Edits to a nanobody against a WG repeat-containing protein

The target was a WG repeat-containing protein from Cyclobacteriaceae, possibly a single domain of it. All structures and binding effects described here were computed, not measured. Numbering runs sequentially along each chain.

Target: MKKPIILFLLIMLSMSAYSQRLMDGTRRTVGYIENDRVMNGARSTIGYIDNNRIMDGSRKTIGFLEDRRVMDASRKTIGFIEDGRILDGTRKTIGYVEDGRVIDGSRKTIGHFESLKISEVALIFFFFFL

Starting nanobody: QVQLVESGGGLVQPGGSLRLSCAASGFTSNINIMAWFRQAPGKEREGVSWLRIKMEITTYVDSVKDRFTISRHNANNTVYLQMNMLKPEDTAIYYCAAAGPGVDSRDPDDYDYWGQGTQVTVSS

The predicted pose of the binder on its target:
Amino acid sequence: MKKPIILFLLIMLSMSAYSQRLMDGTRRTVGYIENDRVMNGARSTIGYIDNNRIMDGSRKTIGFLEDRRVMDASRKTIGFIEDGRILDGTRKTIGYVEDGRVIDGSRKTIGHFESLKISEVALIFFFFFL
Amino acid sequence: QVQLVESGGGLVQPGGSLRLSCAASGFTSNINIMAWFRQAPGKEREGVSWLRIKMEITTYVDSVKDRFTISRHNANNTVYLQMNMLKPEDTAIYYCAAAGPGVDSRDPDDYDYWGQGTQVTVSS
Repeated sequence: MKKPIILFLLIMLSMSAYSQRLMDGTRRTVGYIENDRVMNGARSTIGYIDNNRIMDGSRKTIGFLEDRRVMDASRKTIGFIEDGRILDGTRKTIGYVEDGRVIDGSRKTIGHFESLKISEVALIFFFFFL
Repeated sequence: QVQLVESGGGLVQPGGSLRLSCAASGFTSNINIMAWFRQAPGKEREGVSWLRIKMEITTYVDSVKDRFTISRHNANNTVYLQMNMLKPEDTAIYYCAAAGPGVDSRDPDDYDYWGQGTQVTVSS
């Protein structure tokens, strides 16, 4: 009983650690997302994504995500996130988040991730915490 | 207003190196991405390298990957482009550019601020 429990815990910890990494286009780790906390590669907190509110490292609100609409702190629409397609405020496609990849408007891979929410990855790579 | 001033261009032999600098001043708090673009004679302006400032994410066009390095001096809003193993096809005017959030990073029309450019010539 003790050995299987230890193995299960190690597997869960290992899966959790890998599933929360954010990487650049060469798969170098550039950040982490744990719960609502956004961290850089040195594991320093740079901000928070709390459901529909985006905050900087001092917990000052810097933006919102409501439905599929991305807004700045003044609630001005600055973009949209629609099923992995990322749009600016005029609805021009500016990138994609799909299949564990972050892709710019020219379809070049600029980032990688595993088991993160599409919305969180899009907010980081295209709107906030850039 | 944000102002960008490039420096460090010049004439260099193939295989040589140059370091370009882009000093940013003004209200830089609304800048999220800084980039280097270049324009060779008779060609359209193309992206070279990008720096997403807060996460420190760097990206490169394939033709300069492993030869060029974009970096930032933390204290003074200066972005550098270290260019190594230069080739004649790297000859161009190099421009520094900056943008806020919600842009197509490869589209020059999405950048709000531009420097005047610095010439890089790679010739034997």

The starting design sat against the target's hydrophobic C-terminal stretch, Ile124 to Leu130, and the nearby strands. In CDR2, Ile53 and Lys54 made backbone hydrogen bonds with target Leu130, while Met55 and Ile57 lay on nonpolar surface. In CDR3, Gly102 bonded to the backbone of target Phe126, and Arg106, Asp107 and Asp110 formed salt bridges. Each variant was built on the best design so far, called the template.

Variant 1. The predicted binding call for Lys54→Gly/Arg106→Asn was a gain. In CDR2, Gly54 gave up lysine's packing on target Phe129 but kept the backbone bond to Leu130. In CDR3, Asn106 traded arginine's salt bridge with target Asp104 for hydrogen bonds to that residue and Ser106. A short, neutral side chain may have suited a patch that also held target Lys108, though neither edit was tested alone. Both entered the template.

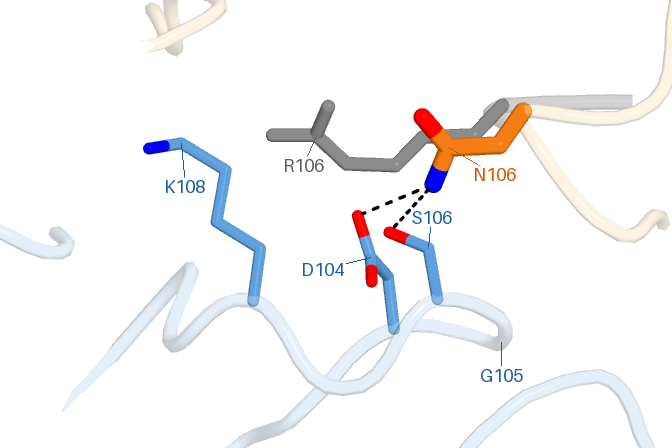
Arg106→Asn beside target Asp104, Ser106 and Lys108, with the old side chain gray, the new one orange and target residues blue. In every panel, a dashed line is a polar contact in that particular model; the text goes by what most predictions agree on, which may be fewer bonds.

Variant 2. With Met55→Tyr/Asp104→Thr, the modelled bond with the target was far weaker than in the template. No reliable pose emerged. Binder Met55 had nestled among target Leu22, Val30, Gly31, Ile46 and Ile124, and binder Asp104 had rested on target Ile94. A rigid, hydroxyl-bearing ring may have fitted methionine's greasy site poorly, but either edit could have been responsible.

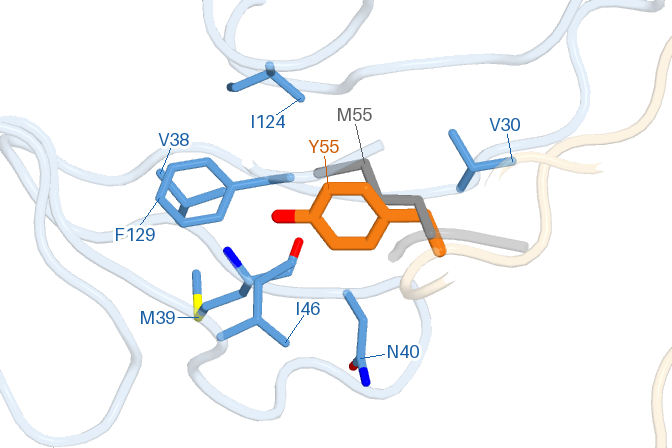
Met55→Tyr laid onto the earlier design's pose, near target Val30, Ile46 and Ile124.

Variant 3. Adding Ile53→Val/Gly54→Ile was expected to make binding much weaker. Both CDR2 positions had hydrogen-bonded to target Leu130 through their backbones, and the variant found no dependable placement. Adjacent β-branched residues might have strained the loop shape behind those bonds.

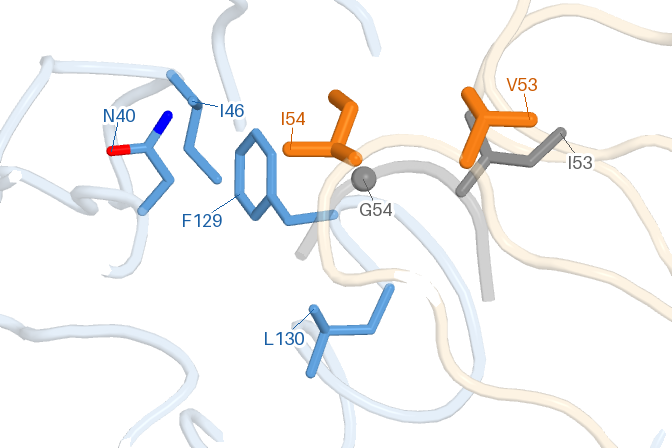
Ile53→Val/Gly54→Ile with target Ile46, Phe129 and Leu130.

Variant 4. Ile57→Phe/Ser105→Thr appeared detrimental to predicted binding. In CDR2, Phe57 kept isoleucine's contacts with target Asp24, Val30 and Phe125 and also reached Ile110 and Leu130. In CDR3, Thr105 lost serine's faint touch on target Asp104. The broader packing offered no clear explanation for the decline.

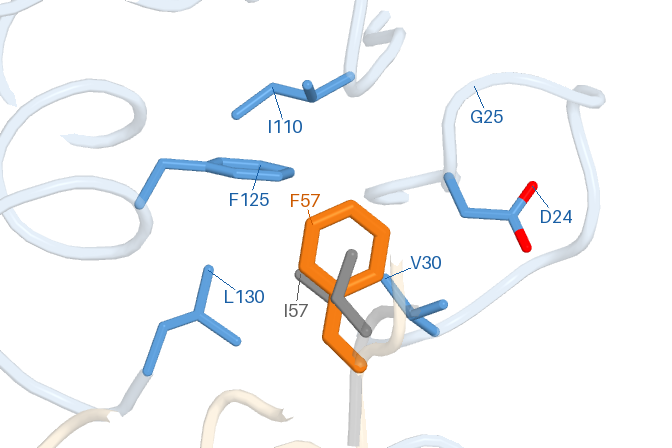
Ile57→Phe among target Asp24, Val30, Ile110, Phe125 and Leu130.

Variant 5. Benchmarked against the template, Gly102→Asn ranked far lower for predicted binding. Gly102 had joined CDR3 to target Phe126, backbone to backbone, and this edit alone left the pose uncertain. That close approach probably needed glycine's small size or its conformational freedom.

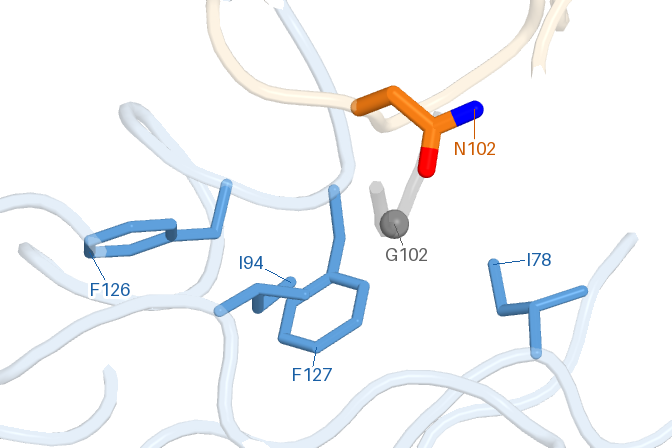
Gly102→Asn near target Ile78, Ile94, Phe126 and Phe127.

Variant 6. For Ile33→Leu/Gly102→Asp, the computed call was a large loss, with no settled binding arrangement. Ile33 in CDR1 had only grazed target Leu130. Aspartate brought both a side chain and a charge to the backbone contact with target Phe126. Given variant 5, it was the likelier cause.

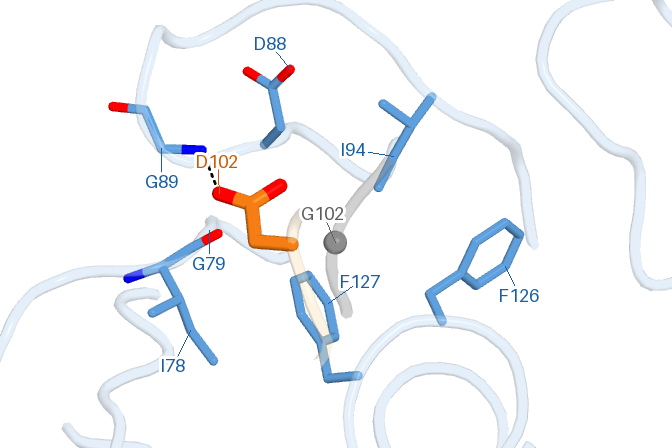
Gly102→Asp near target Ile78, Asp88, Ile94 and Phe126.

Variant 7. The Gly102→Lys/Asp110→Thr variant was predicted to hold the target far more weakly than the template did. Its pose was unresolved. Binder Asp110 had formed a salt bridge with target Lys92 while lying close to Asp88, and its share in the result was unclear. Neutral, acidic and basic replacements of Gly102 had now all accompanied large losses, which pointed to shape more than charge.

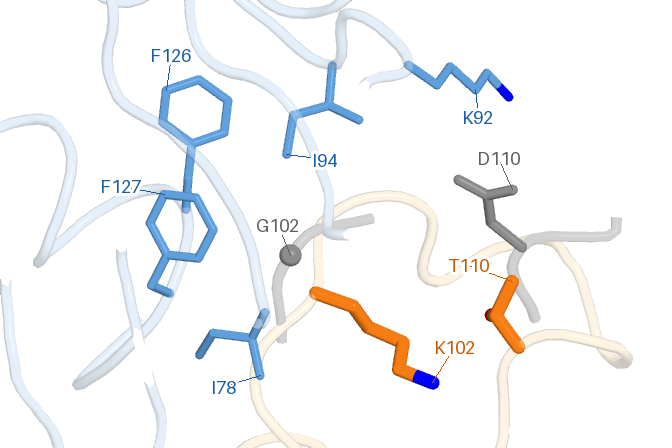
Gly102→Lys/Asp110→Thr with target Lys92, Ile94 and Phe126.

Variant 8. Introducing Asn32→Leu was expected to weaken binding sharply. Asn32 in CDR1 had packed against target Leu130, so a hydrophobic replacement was chemically plausible, yet no credible complex resulted. The amide may have supported the loop or met nearby backbone groups, which leucine's side chain could not do.

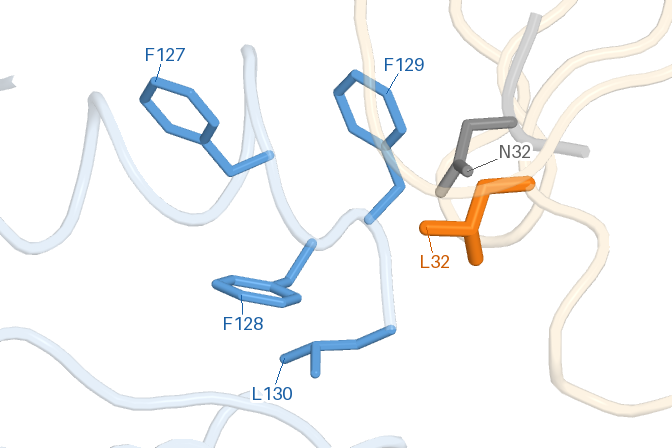
Asn32→Leu beside target Phe127, Phe128, Phe129 and Leu130.

Variant 9. Gly54→Ser appeared strongly detrimental in the model. Glycine had bonded to the backbone of target Leu130, whereas the serine variant could not be placed reliably. Bulk alone was an unlikely reason, since the starting lysine had made the same bond. This template may have relied on glycine's flexibility.

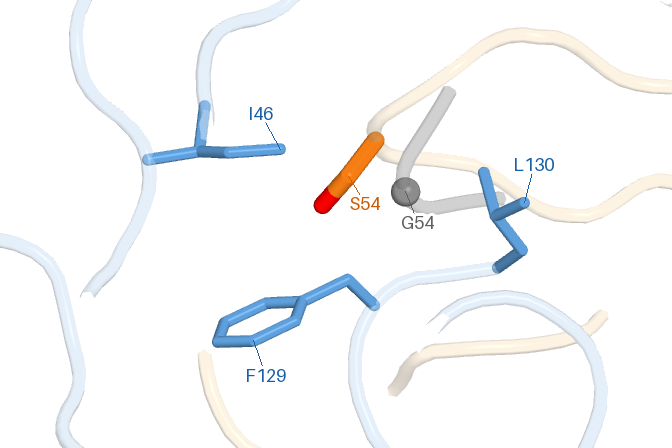
Gly54→Ser near target Ile46, Phe129 and Leu130.

Variant 10. Set against the template, Met55→Phe ranked lower for computed binding. The ring retained methionine's hydrophobic neighbours and added packing on target Phe129 and Leu130. However, the backbone bond from position 55 to Leu130 disappeared, as did the hydrogen bond from binder Asn106 to target Asp104. The stiffer side chain may have nudged the nanobody out of alignment.

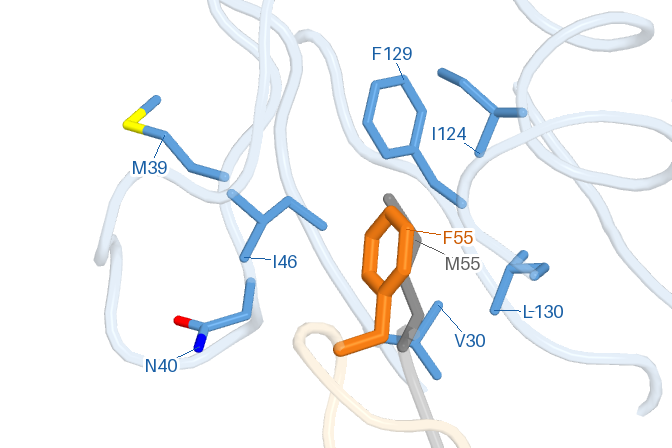
Met55→Phe among target Val30, Ile46, Ile124, Phe129 and Leu130.

Variant 11. The modelled call for Asp110→Ala was a gain. The CDR3 aspartate had paired with target Lys92 but also sat near the like-charged Asp88, whereas alanine made no lasting contact. Relief of that repulsion seemingly outweighed the lost salt bridge. The edit joined the template.

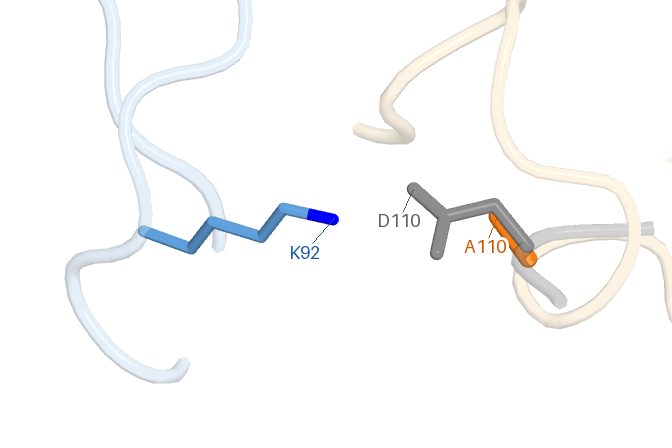
Asp110→Ala with target Lys92.

Variant 12. With Gly54→His/Thr59→Gln, the predicted association was far weaker than the template's. His54 packed on target Phe129 and Leu130, which glycine had only brushed in this template. Gln59, also in CDR2, kept target Ile110, left Lys108 and hydrogen-bonded to Asp104, while binder Met55 lost target Gly31. These shifts did not readily explain so large a drop, although it fitted the earlier results for replacing Gly54.

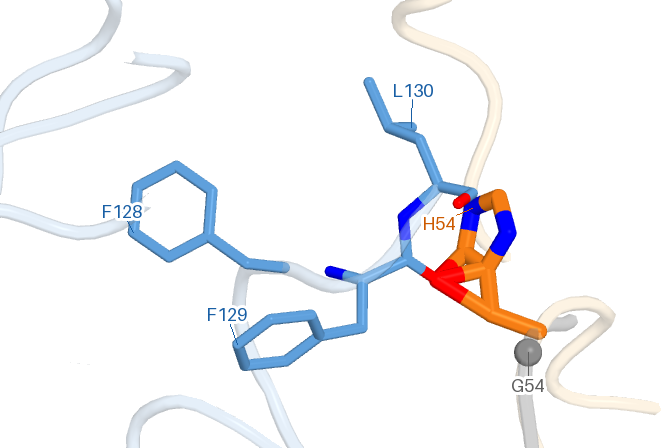
Gly54→His beside target Phe128, Phe129 and Leu130.

Variant 13. Adding Ile33→Leu/Arg52→Gly was expected to make binding tighter. Arg52 in CDR2 had hydrogen-bonded to the backbone of target Phe125 and packed on Phe129, while Ile33 had no persistent contact. Both new residues merely skimmed target Leu130, but binder Met55 gained a backbone bond to it and Ile57 packed against it. Removing the long, charged arginine may have let the target's tail settle closer, though the edits were not separated. Both were carried forward.

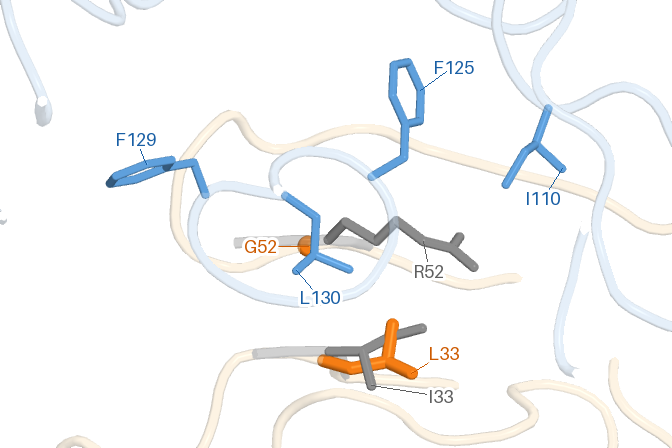
Ile33→Leu/Arg52→Gly with target Ile110, Phe125, Phe129 and Leu130.

Variant 14. Met55→Leu appeared largely inconsequential for predicted binding. Leucine preserved the backbone bonds to target Phe129 and Leu130 and packed on Val30 and Ile46. It gave up Leu22, Gly31 and Ile124, and binder Ile57 lost its contact with target Leu130. An aliphatic side chain with the backbone bonds intact seemed sufficient. The template kept methionine.

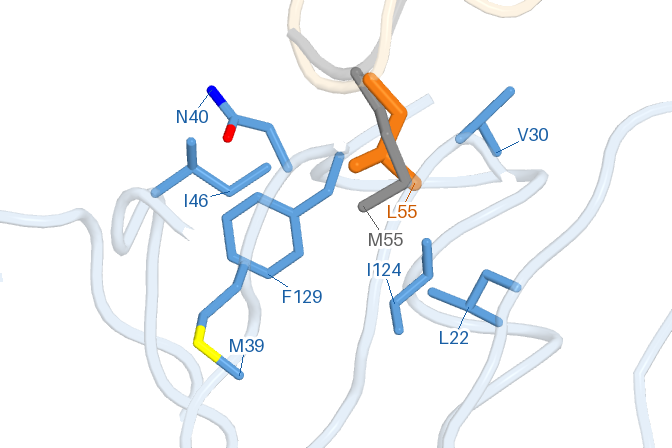
Met55→Leu among target Leu22, Val30, Ile46 and Ile124.

Variant 15. Compared with the template, Gly52→Val/Val103→Tyr ranked far lower for modelled binding and gave no trustworthy pose. Gly52 had lightly touched target Leu130, as Val103 in CDR3 had target Ile94. Branching at 52 or a large ring beside binder Gly102 could have disturbed the fit. Size at 52 was not a full explanation, because arginine had been accommodated there.

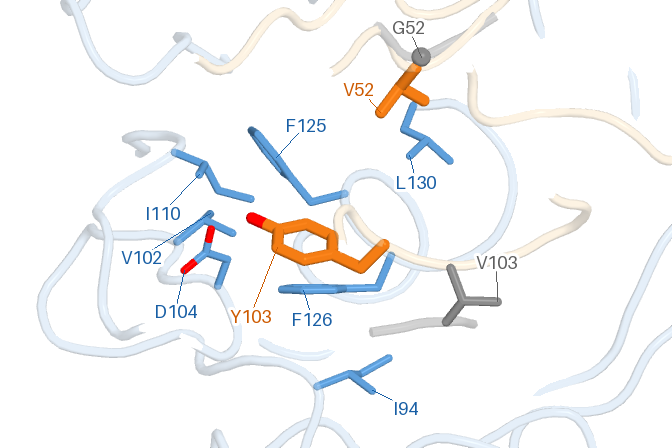
Gly52→Val/Val103→Tyr laid onto the earlier design's pose, near target Ile94, Phe125, Phe126 and Leu130.

Variant 16. The predicted call for Ser105→His/Asp107→Asn was a gain. Ser105 had lacked a stable partner, whereas His105 packed on target Asp104 and hydrogen-bonded to it. Asn107 kept only a trace of contact with target Lys92, and the salt bridges to that lysine from binder Asp107 and Asp104 both vanished. The histidine contact may have more than compensated, although the edits were only tested together. Both were kept.

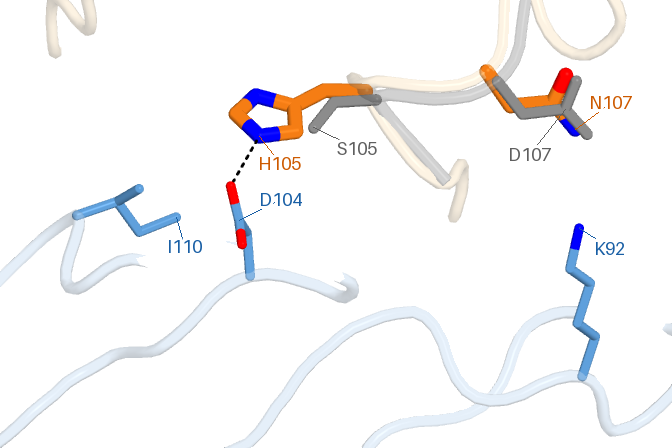
Ser105→His/Asp107→Asn with target Lys92, Asp104 and Ile110.

Variant 16 was the best design overall, ranking far above the start for predicted binding, with a confidently modelled interface. It carried Ile33→Leu/Arg52→Gly/Lys54→Gly/Ser105→His/Arg106→Asn/Asp107→Asn/Asp110→Ala.

Final nanobody: QVQLVESGGGLVQPGGSLRLSCAASGFTSNINLMAWFRQAPGKEREGVSWLGIGMEITTYVDSVKDRFTISRHNANNTVYLQMNMLKPEDTAIYYCAAAGPGVDHNNPDAYDYWGQGTQVTVSS

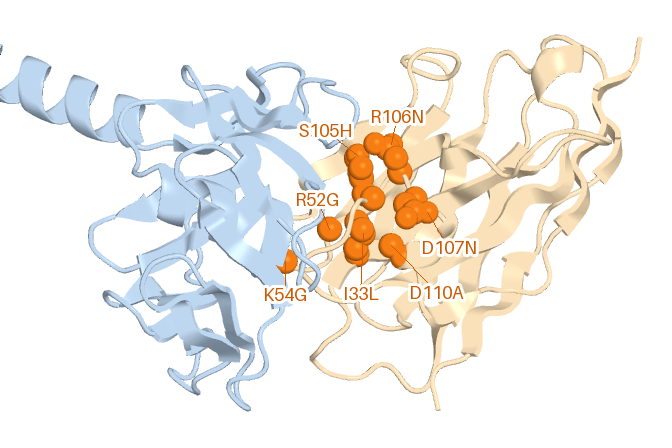
The whole final complex, with the target pale blue, the binder pale orange and side chains differing from the start as orange spheres.

The predictions favored a binder that gripped the target's C-terminal stretch through backbone bonds: Ile53 to target Leu130, Met55 to Phe129 and Gly102 to Phe126. Binder Asn32 added a hydrogen bond to the backbone of target Phe127. Glycine was preferred at binder positions 54 and 102, and apparently at 52. Hydrophobic packing came from methionine or leucine at 55, Ile57 on target Val30 and Phe125, and Pro101 on target Ile78 and Phe127.

At the polar edge, the predictions favored hydrogen-bonding side chains, His105 and Asn106, facing target Asp104, and the framework salt bridge from Asp62 to target Lys108 remained. Salt bridges to target Lys92 appeared dispensable. The things to avoid were an acid at binder position 110 near target Asp88, leucine at 32, replacement of Gly54 or Gly102, and aromatic rings at 55 and possibly 57.